The target was the ubiquitin-like-conjugating enzyme ATG10 from Synchytrium: MVISFDVPQFLTRDEFKIQALGLVRRAEVLREPWTWTDIGKGGYLVKNVLIPDARKPSDEALDSHNLTDEEEDPAALNTRSLTSCSKWQFHVCYSPSWRSPVLYFIKDGPSYNPLHIMLDIEERLSGSDVGRFAKVSQQDHPHLNIPFFYLHPCGTSQHMGDVAPVGEQYLLTWLSCMSHLFPLVDLEYYVV

The starting design was a 64-residue minibinder: MTPEERQRRLIRRLQRMRRKVIERRRAGIDSEEDFQFFLTIVNGKIAVAKYILGLLEAERRARQ

This is the structural model for those sequences.
Amino acid sequence: MVISFDVPQFLTRDEFKIQALGLVRRAEVLREPWTWTDIGKGGYLVKNVLIPDARKPSDEALDSHNLTDEEEDPAALNTRSLTSCSKWQFHVCYSPSWRSPVLYFIKDGPSYNPLHIMLDIEERLSGSDVGRFAKVSQQDHPHLNIPFFYLHPCGTSQHMGDVAPVGEQYLLTWLSCMSHLFPLVDLEYYVV
Amino acid sequence: MTPEERQRRLIRRLQRMRRKVIERRRAGIDSEEDFQFFLTIVNGKIAVAKYILGLLEAERRARQ
């Protein structure tokens, strides 16, 4: 039996901000904390993730970062970071037209080659059972006005209704749904 | 392994994780607020995995 409450299938801007600020306060639980960027009349969430480059050896780079205190030499760490990892930026913005969160993202790399970044994204999506149903395109960030990639929000409202989210948990539910594509929410305590 | 089989395995893994979340609450390890936070996350992950499995099954039917 599905119990229908006053749970919206969509989110208002004020609800988005309230829930985003709550998420930031709980960022410790997620292990990869979200931050809030305030823009007067609104704002958006930001999460930066260091992801090993497709170039090997990514396992080796991770081990270097976690090995010993002696390897905390800033010069050594900077060299390994520059050659083996890229920063991915994930921004969760509110869309009034979709009345939902929308995911914008970009891989840290020179803006010199957006085609290279798009090819990397397409390779990652094609290697995923979920990714082939995703639509990613390039669009100007709604607040920064520079090109980002975004995940098309088609079907978000219908899928959220099927999950029957509690209104105050809409954003967390939405992030959890997106986590099958991108490393947005992690349950490190319960990873099996 | 087919994409459908991968999704079914993922769903089973997430369901085990949900049981662990419930067990931690019963054992008093997690507060009610933390329990609801974790439960919300795992339920969202299960729902999407089931949605994707449905799409994959529909594709398989269309090929037959």

The binder's second helix lay across a largely hydrophobic site, running from target L30 and L172 past C177 and H180 to F133. Its first helix reached target L187, Y190 and V191, and salt bridges to target R26, D129 and R132 flanked the site. Each effect came from comparing predicted complexes, so structures and outcomes alike were computed, not measured. Every trial altered the working design, the best found up to that point.

## Trial 1: D34E, A47K, L56I

Together, D34E, A47K and L56I were predicted to diminish binding sharply and were discarded. Binder position 34 traded its salt bridge with target R26 for contact with target L30. The new lysine added a hydrogen bond to the backbone of target V163, and position 56 shifted from target F133 to D129. Losing the salt bridge and the aromatic partner may have mattered, but no swap was isolated.

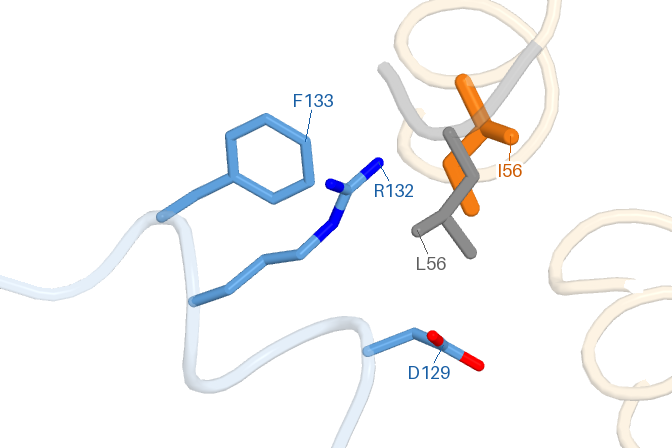
L56I is shown with the old side chain in gray, the new in orange, and target D129, R132 and F133 in blue. The close-ups each come from a single predicted structure, whose polar contacts are dashed; the text counts only contacts that most of the models share.

## Trial 2: F37Y

F37Y left predicted binding about the same and was not kept. Tyrosine still lay against target L23, R26, L30 and L172, although both it and binder F38 lost target V29. The shared aromatic ring probably did most of the work.

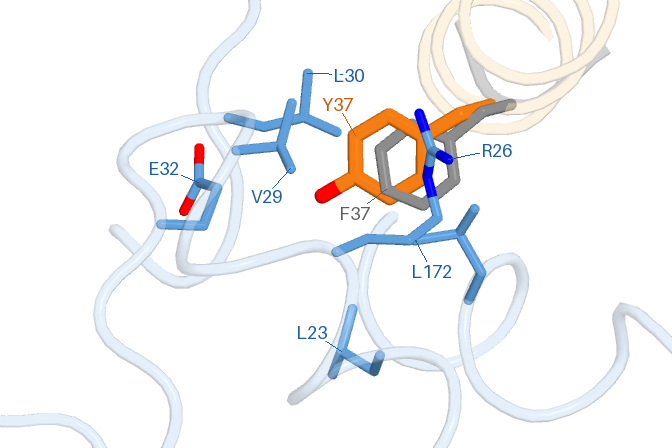
F37Y is shown among target L23, R26, V29, L30 and L172.

## Trial 3: M17F

M17F was predicted to diminish binding greatly and was rejected. The methionine had reached from the first helix to target L187 and V191. The variant could not be placed reliably, so a poor fit for the rigid ring remained only a possibility.

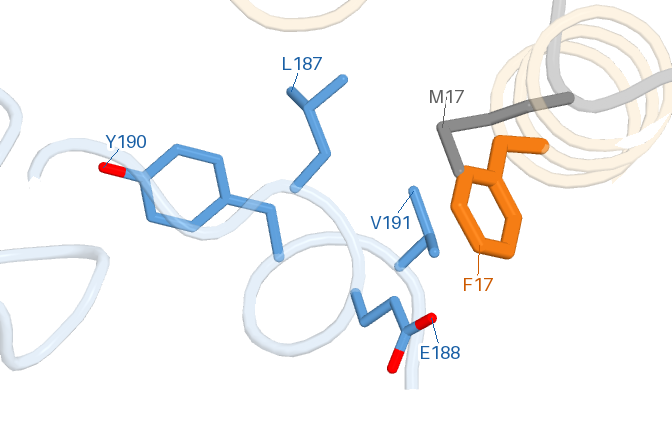
M17F appears beside target L187, Y190 and V191.

## Trial 4: R13K, V21L, L55V

With R13K, V21L and L55V, modelled binding hardly changed, and the starting design stood. Binder position 13 had no stable partner before or after, while position 21 moved from target Y190 to V191. The smaller binder V55 still reached target F133, though binder L56 no longer did.

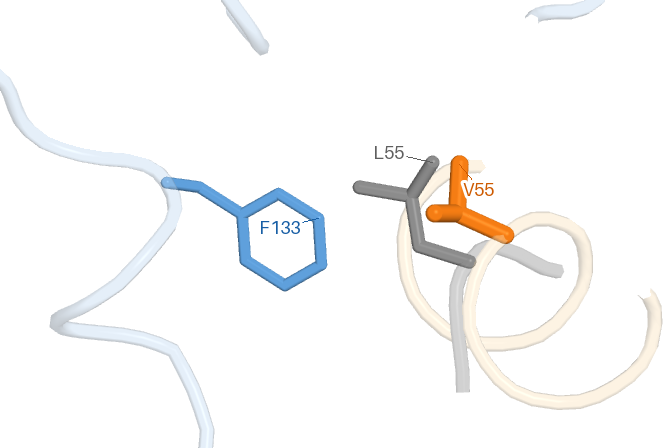
L55V is shown with target F133.

## Trial 5: R6Y, F38Y, A49L

The combination of R6Y, F38Y and A49L was predicted to diminish binding severely and was dropped. Binder R6 had paired with target D129, binder F38 had rested on target V29, L187 and Y190, and binder A49 had grazed target H180. Lost charge or added bulk could have been responsible, but the modelled complex was too uncertain to tell.

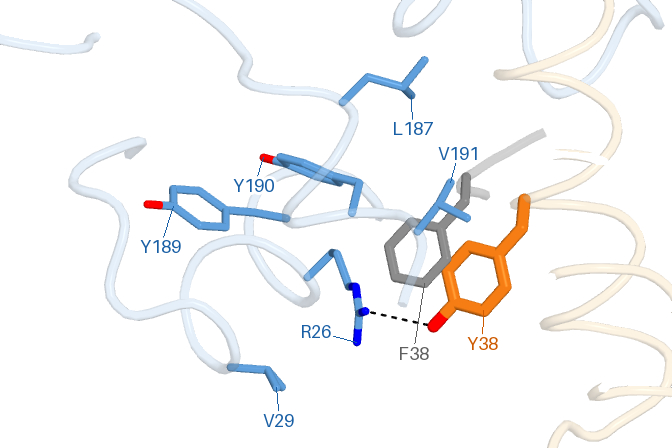
F38Y appears with target R26, V29, L187 and Y190.

## Trial 6: F37A

F37A was predicted to diminish binding by a wide margin and was set aside. It removed a ring that had touched target L23, R26, V29, L30 and L172, and no dependable binding position emerged. Since tyrosine had been tolerated, this patch seemed to need a large side chain to cover it.

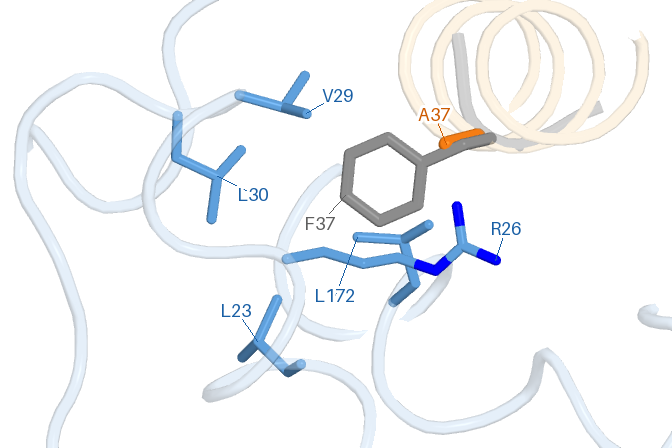
F37A is laid onto the earlier design's pose, beside target L23, R26, V29, L30 and L172.

## Trial 7: A27R

Predicted binding was essentially unaffected by A27R, which was not adopted. Neither side chain at this first-helix position held a lasting target contact, so the added charge apparently had no partner.

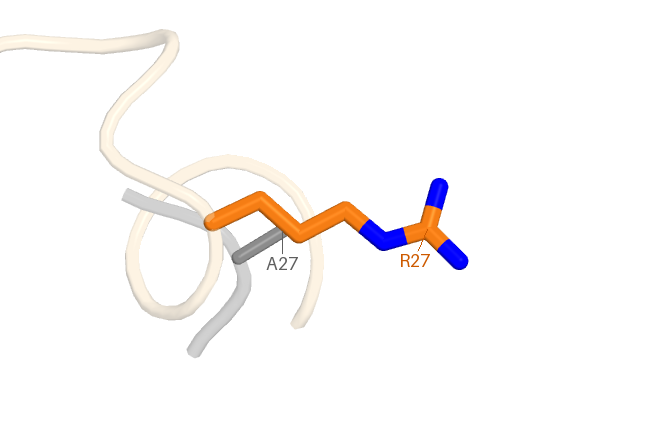
A27R is shown with no target residue close enough to draw.

## Trial 8: M17I, F37Y, T40V

Made together, M17I, F37Y and T40V were predicted to boost binding, and all three entered the working design. Binder I17 kept target L187 and exchanged V191 for Y190, while binder Y37 retained target R26, L30 and L172. Binder V40 gave up the hydrogen bond to target Q169 but still touched target Q169, L172 and T173.

Valine resembles threonine with a methyl in place of the hydroxyl, which may have suited the neighbouring leucine. F37Y alone had been neutral, pointing toward the other swaps or their combination, but their shares could not be separated.

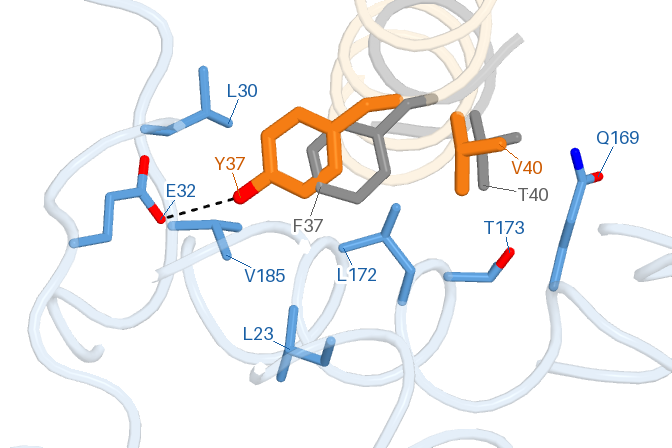
F37Y and T40V are shown near target L30, Q169, L172 and T173.

## Trial 9: L56W

L56W made little difference to predicted binding and was not retained. Leucine had touched only target F133; tryptophan also reached target D129 and R132 and hydrogen-bonded to the D129 backbone. Losses elsewhere, including contact between binder E59 and target F133, may have offset these additions.

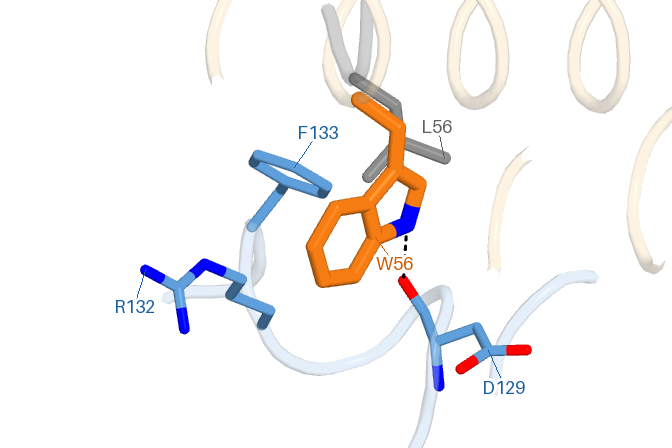
L56W appears beside target D129, R132 and F133.

## Trial 10: L56P

L56P was predicted to diminish binding, so leucine stayed. Contact between this position and target F133 disappeared, and binder P3 and R6 no longer rested against target D129. Proline lacks the backbone amide hydrogen that a helix uses, and may have distorted this end of the second helix.

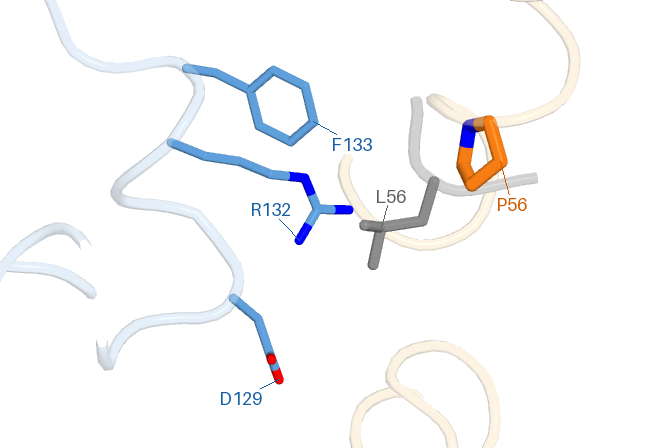
L56P is shown with target D129, R132 and F133.

## Trial 11: G44A

G44A was predicted to boost binding and joined the working design. Glycine, midway along the second helix, had only brushed target S176 and C177, whereas alanine settled against target T173. Binder K45 also switched its hydrogen bonding from the backbone of target V185 to a backbone bond with target H180. The methyl probably filled a small gap, and alanine also favors a helix more than glycine does.

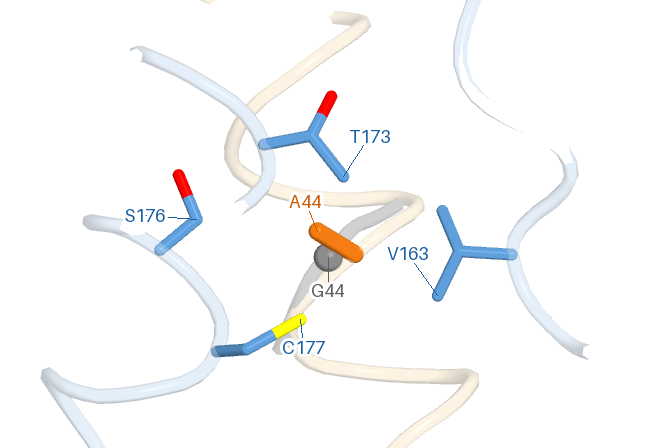
G44A appears among target V163, T173, S176 and C177.

## Trial 12: V21I

Modelled binding held steady with V21I, and valine remained. Both side chains leaned on target Y190, so the extra carbon found no new partner. Binder K45 lost its hydrogen bond to target S179 without evident cost.

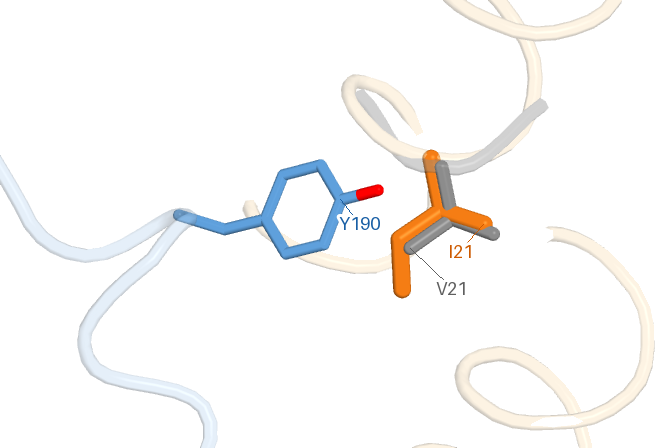
V21I is shown beside target Y190.

## Trial 13: R24K

R24K was predicted to leave binding much as it was and was not carried forward. Arginine had hydrogen-bonded to target Y189 and touched both Y189 and Y190; lysine touched only Y190 and bonded to its backbone. Elsewhere, binder R13 gained a salt bridge to target E188 while binder I52 lost target F133, so gains and losses may have cancelled.

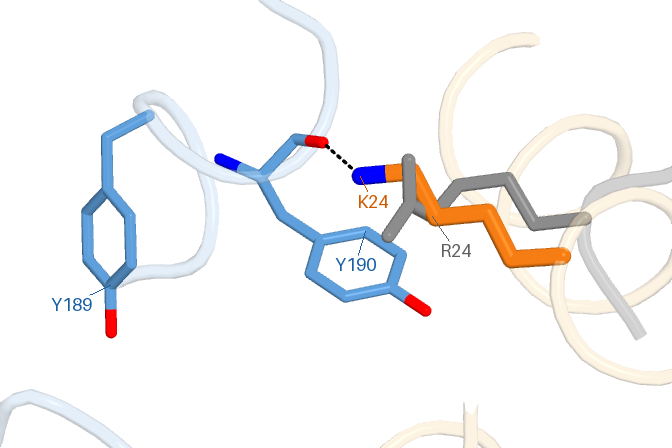
R24K appears with target Y189 and Y190.

## Trial 14: L14A

The swap L14A was predicted to diminish binding and was rejected. Leucine had only skimmed target L187, so its direct contact explained little. However, binder K45 lost its hydrogen bonds with target S179 and H180 and its contact with target L187, even as other hydrogen bonds formed. The leucine may have supported the interface indirectly by bracing the two helices.

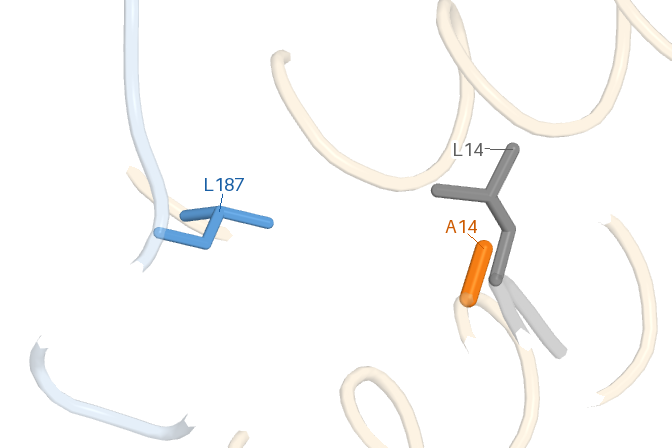
L14A is shown near target L187.

## Trial 15: V48Y

V48Y was predicted to boost binding and became part of the working design. Valine had touched target C177 and H180; tyrosine kept both and extended to target H159. Binder K20 also gained a hydrogen bond to the backbone of target Y190. The larger ring plausibly spanned the space between the histidines, whose polar, aromatic side chains suit tyrosine.

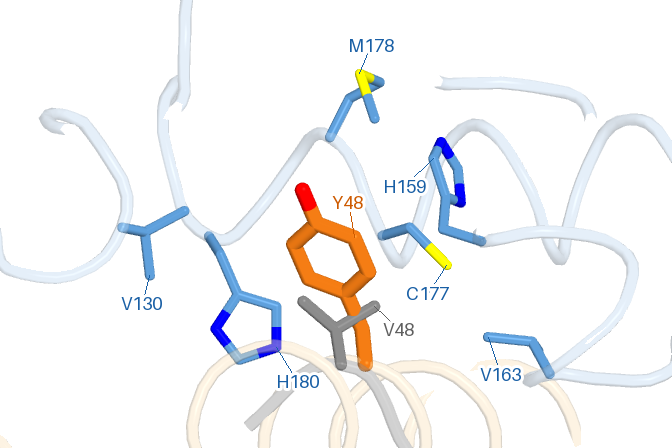
V48Y appears among target H159, V163, C177 and H180.

## Trial 16: L10Q, L55I, L56F

As a set, L10Q, L55I and L56F were predicted to diminish binding, and none was kept. Binder position 10 lost its faint contact with target H180, and binder K45 lost its backbone hydrogen bond there. Binder I55 and F56 both met target F133, with F56 also reaching target D129, but binder E59 lost that ring. The cost could not be assigned to one swap.

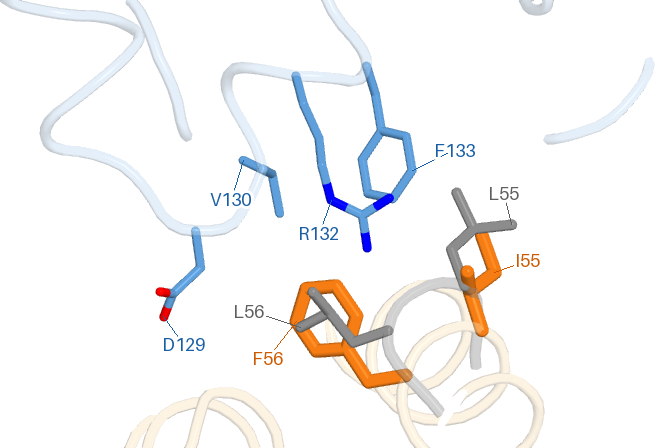
L55I and L56F are shown with target D129, V130, R132 and F133.

## The resulting design

The best design carried M17I, F37Y, T40V, G44A and V48Y, which together were predicted to boost binding greatly over the start: MTPEERQRRLIRRLQRIRRKVIERRRAGIDSEEDFQYFLVIVNAKIAYAKYILGLLEAERRARQ

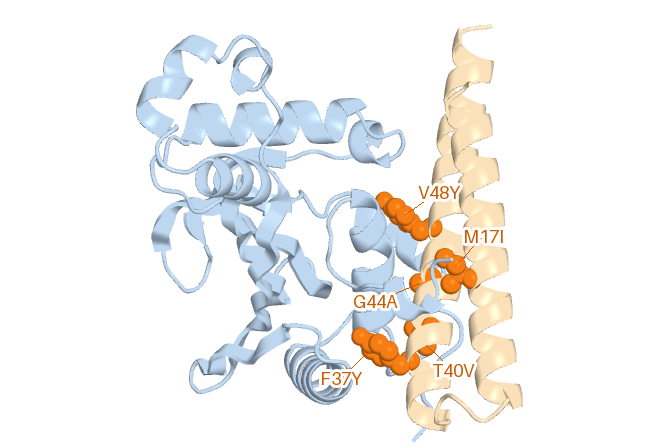
The final complex shows the target in pale blue and the binder in pale orange, with side chains that differ from the start as orange spheres.

The predictions favored a long, mostly hydrophobic face on the binder's second helix. The clearest preferences were an aromatic ring at position 37 against target R26, L30 and L172, alanine over glycine at 44 beside target T173, and tyrosine over valine at 48 against target H159, C177 and H180. Binder I17 and V40 were favored only within a group. Binder I41, V42, I52, L55 and L56 completed the nonpolar face, while binder K45 engaged target H180. Binder R6, E33, D34 and E59 supplied flanking salt bridges, none tested alone.

The predictions argued against alanine at binder positions 14 and 37, phenylalanine at 17 and proline at 56. Conservative swaps at 21 and 24, or added contacts from tryptophan at 56, brought no expected gain.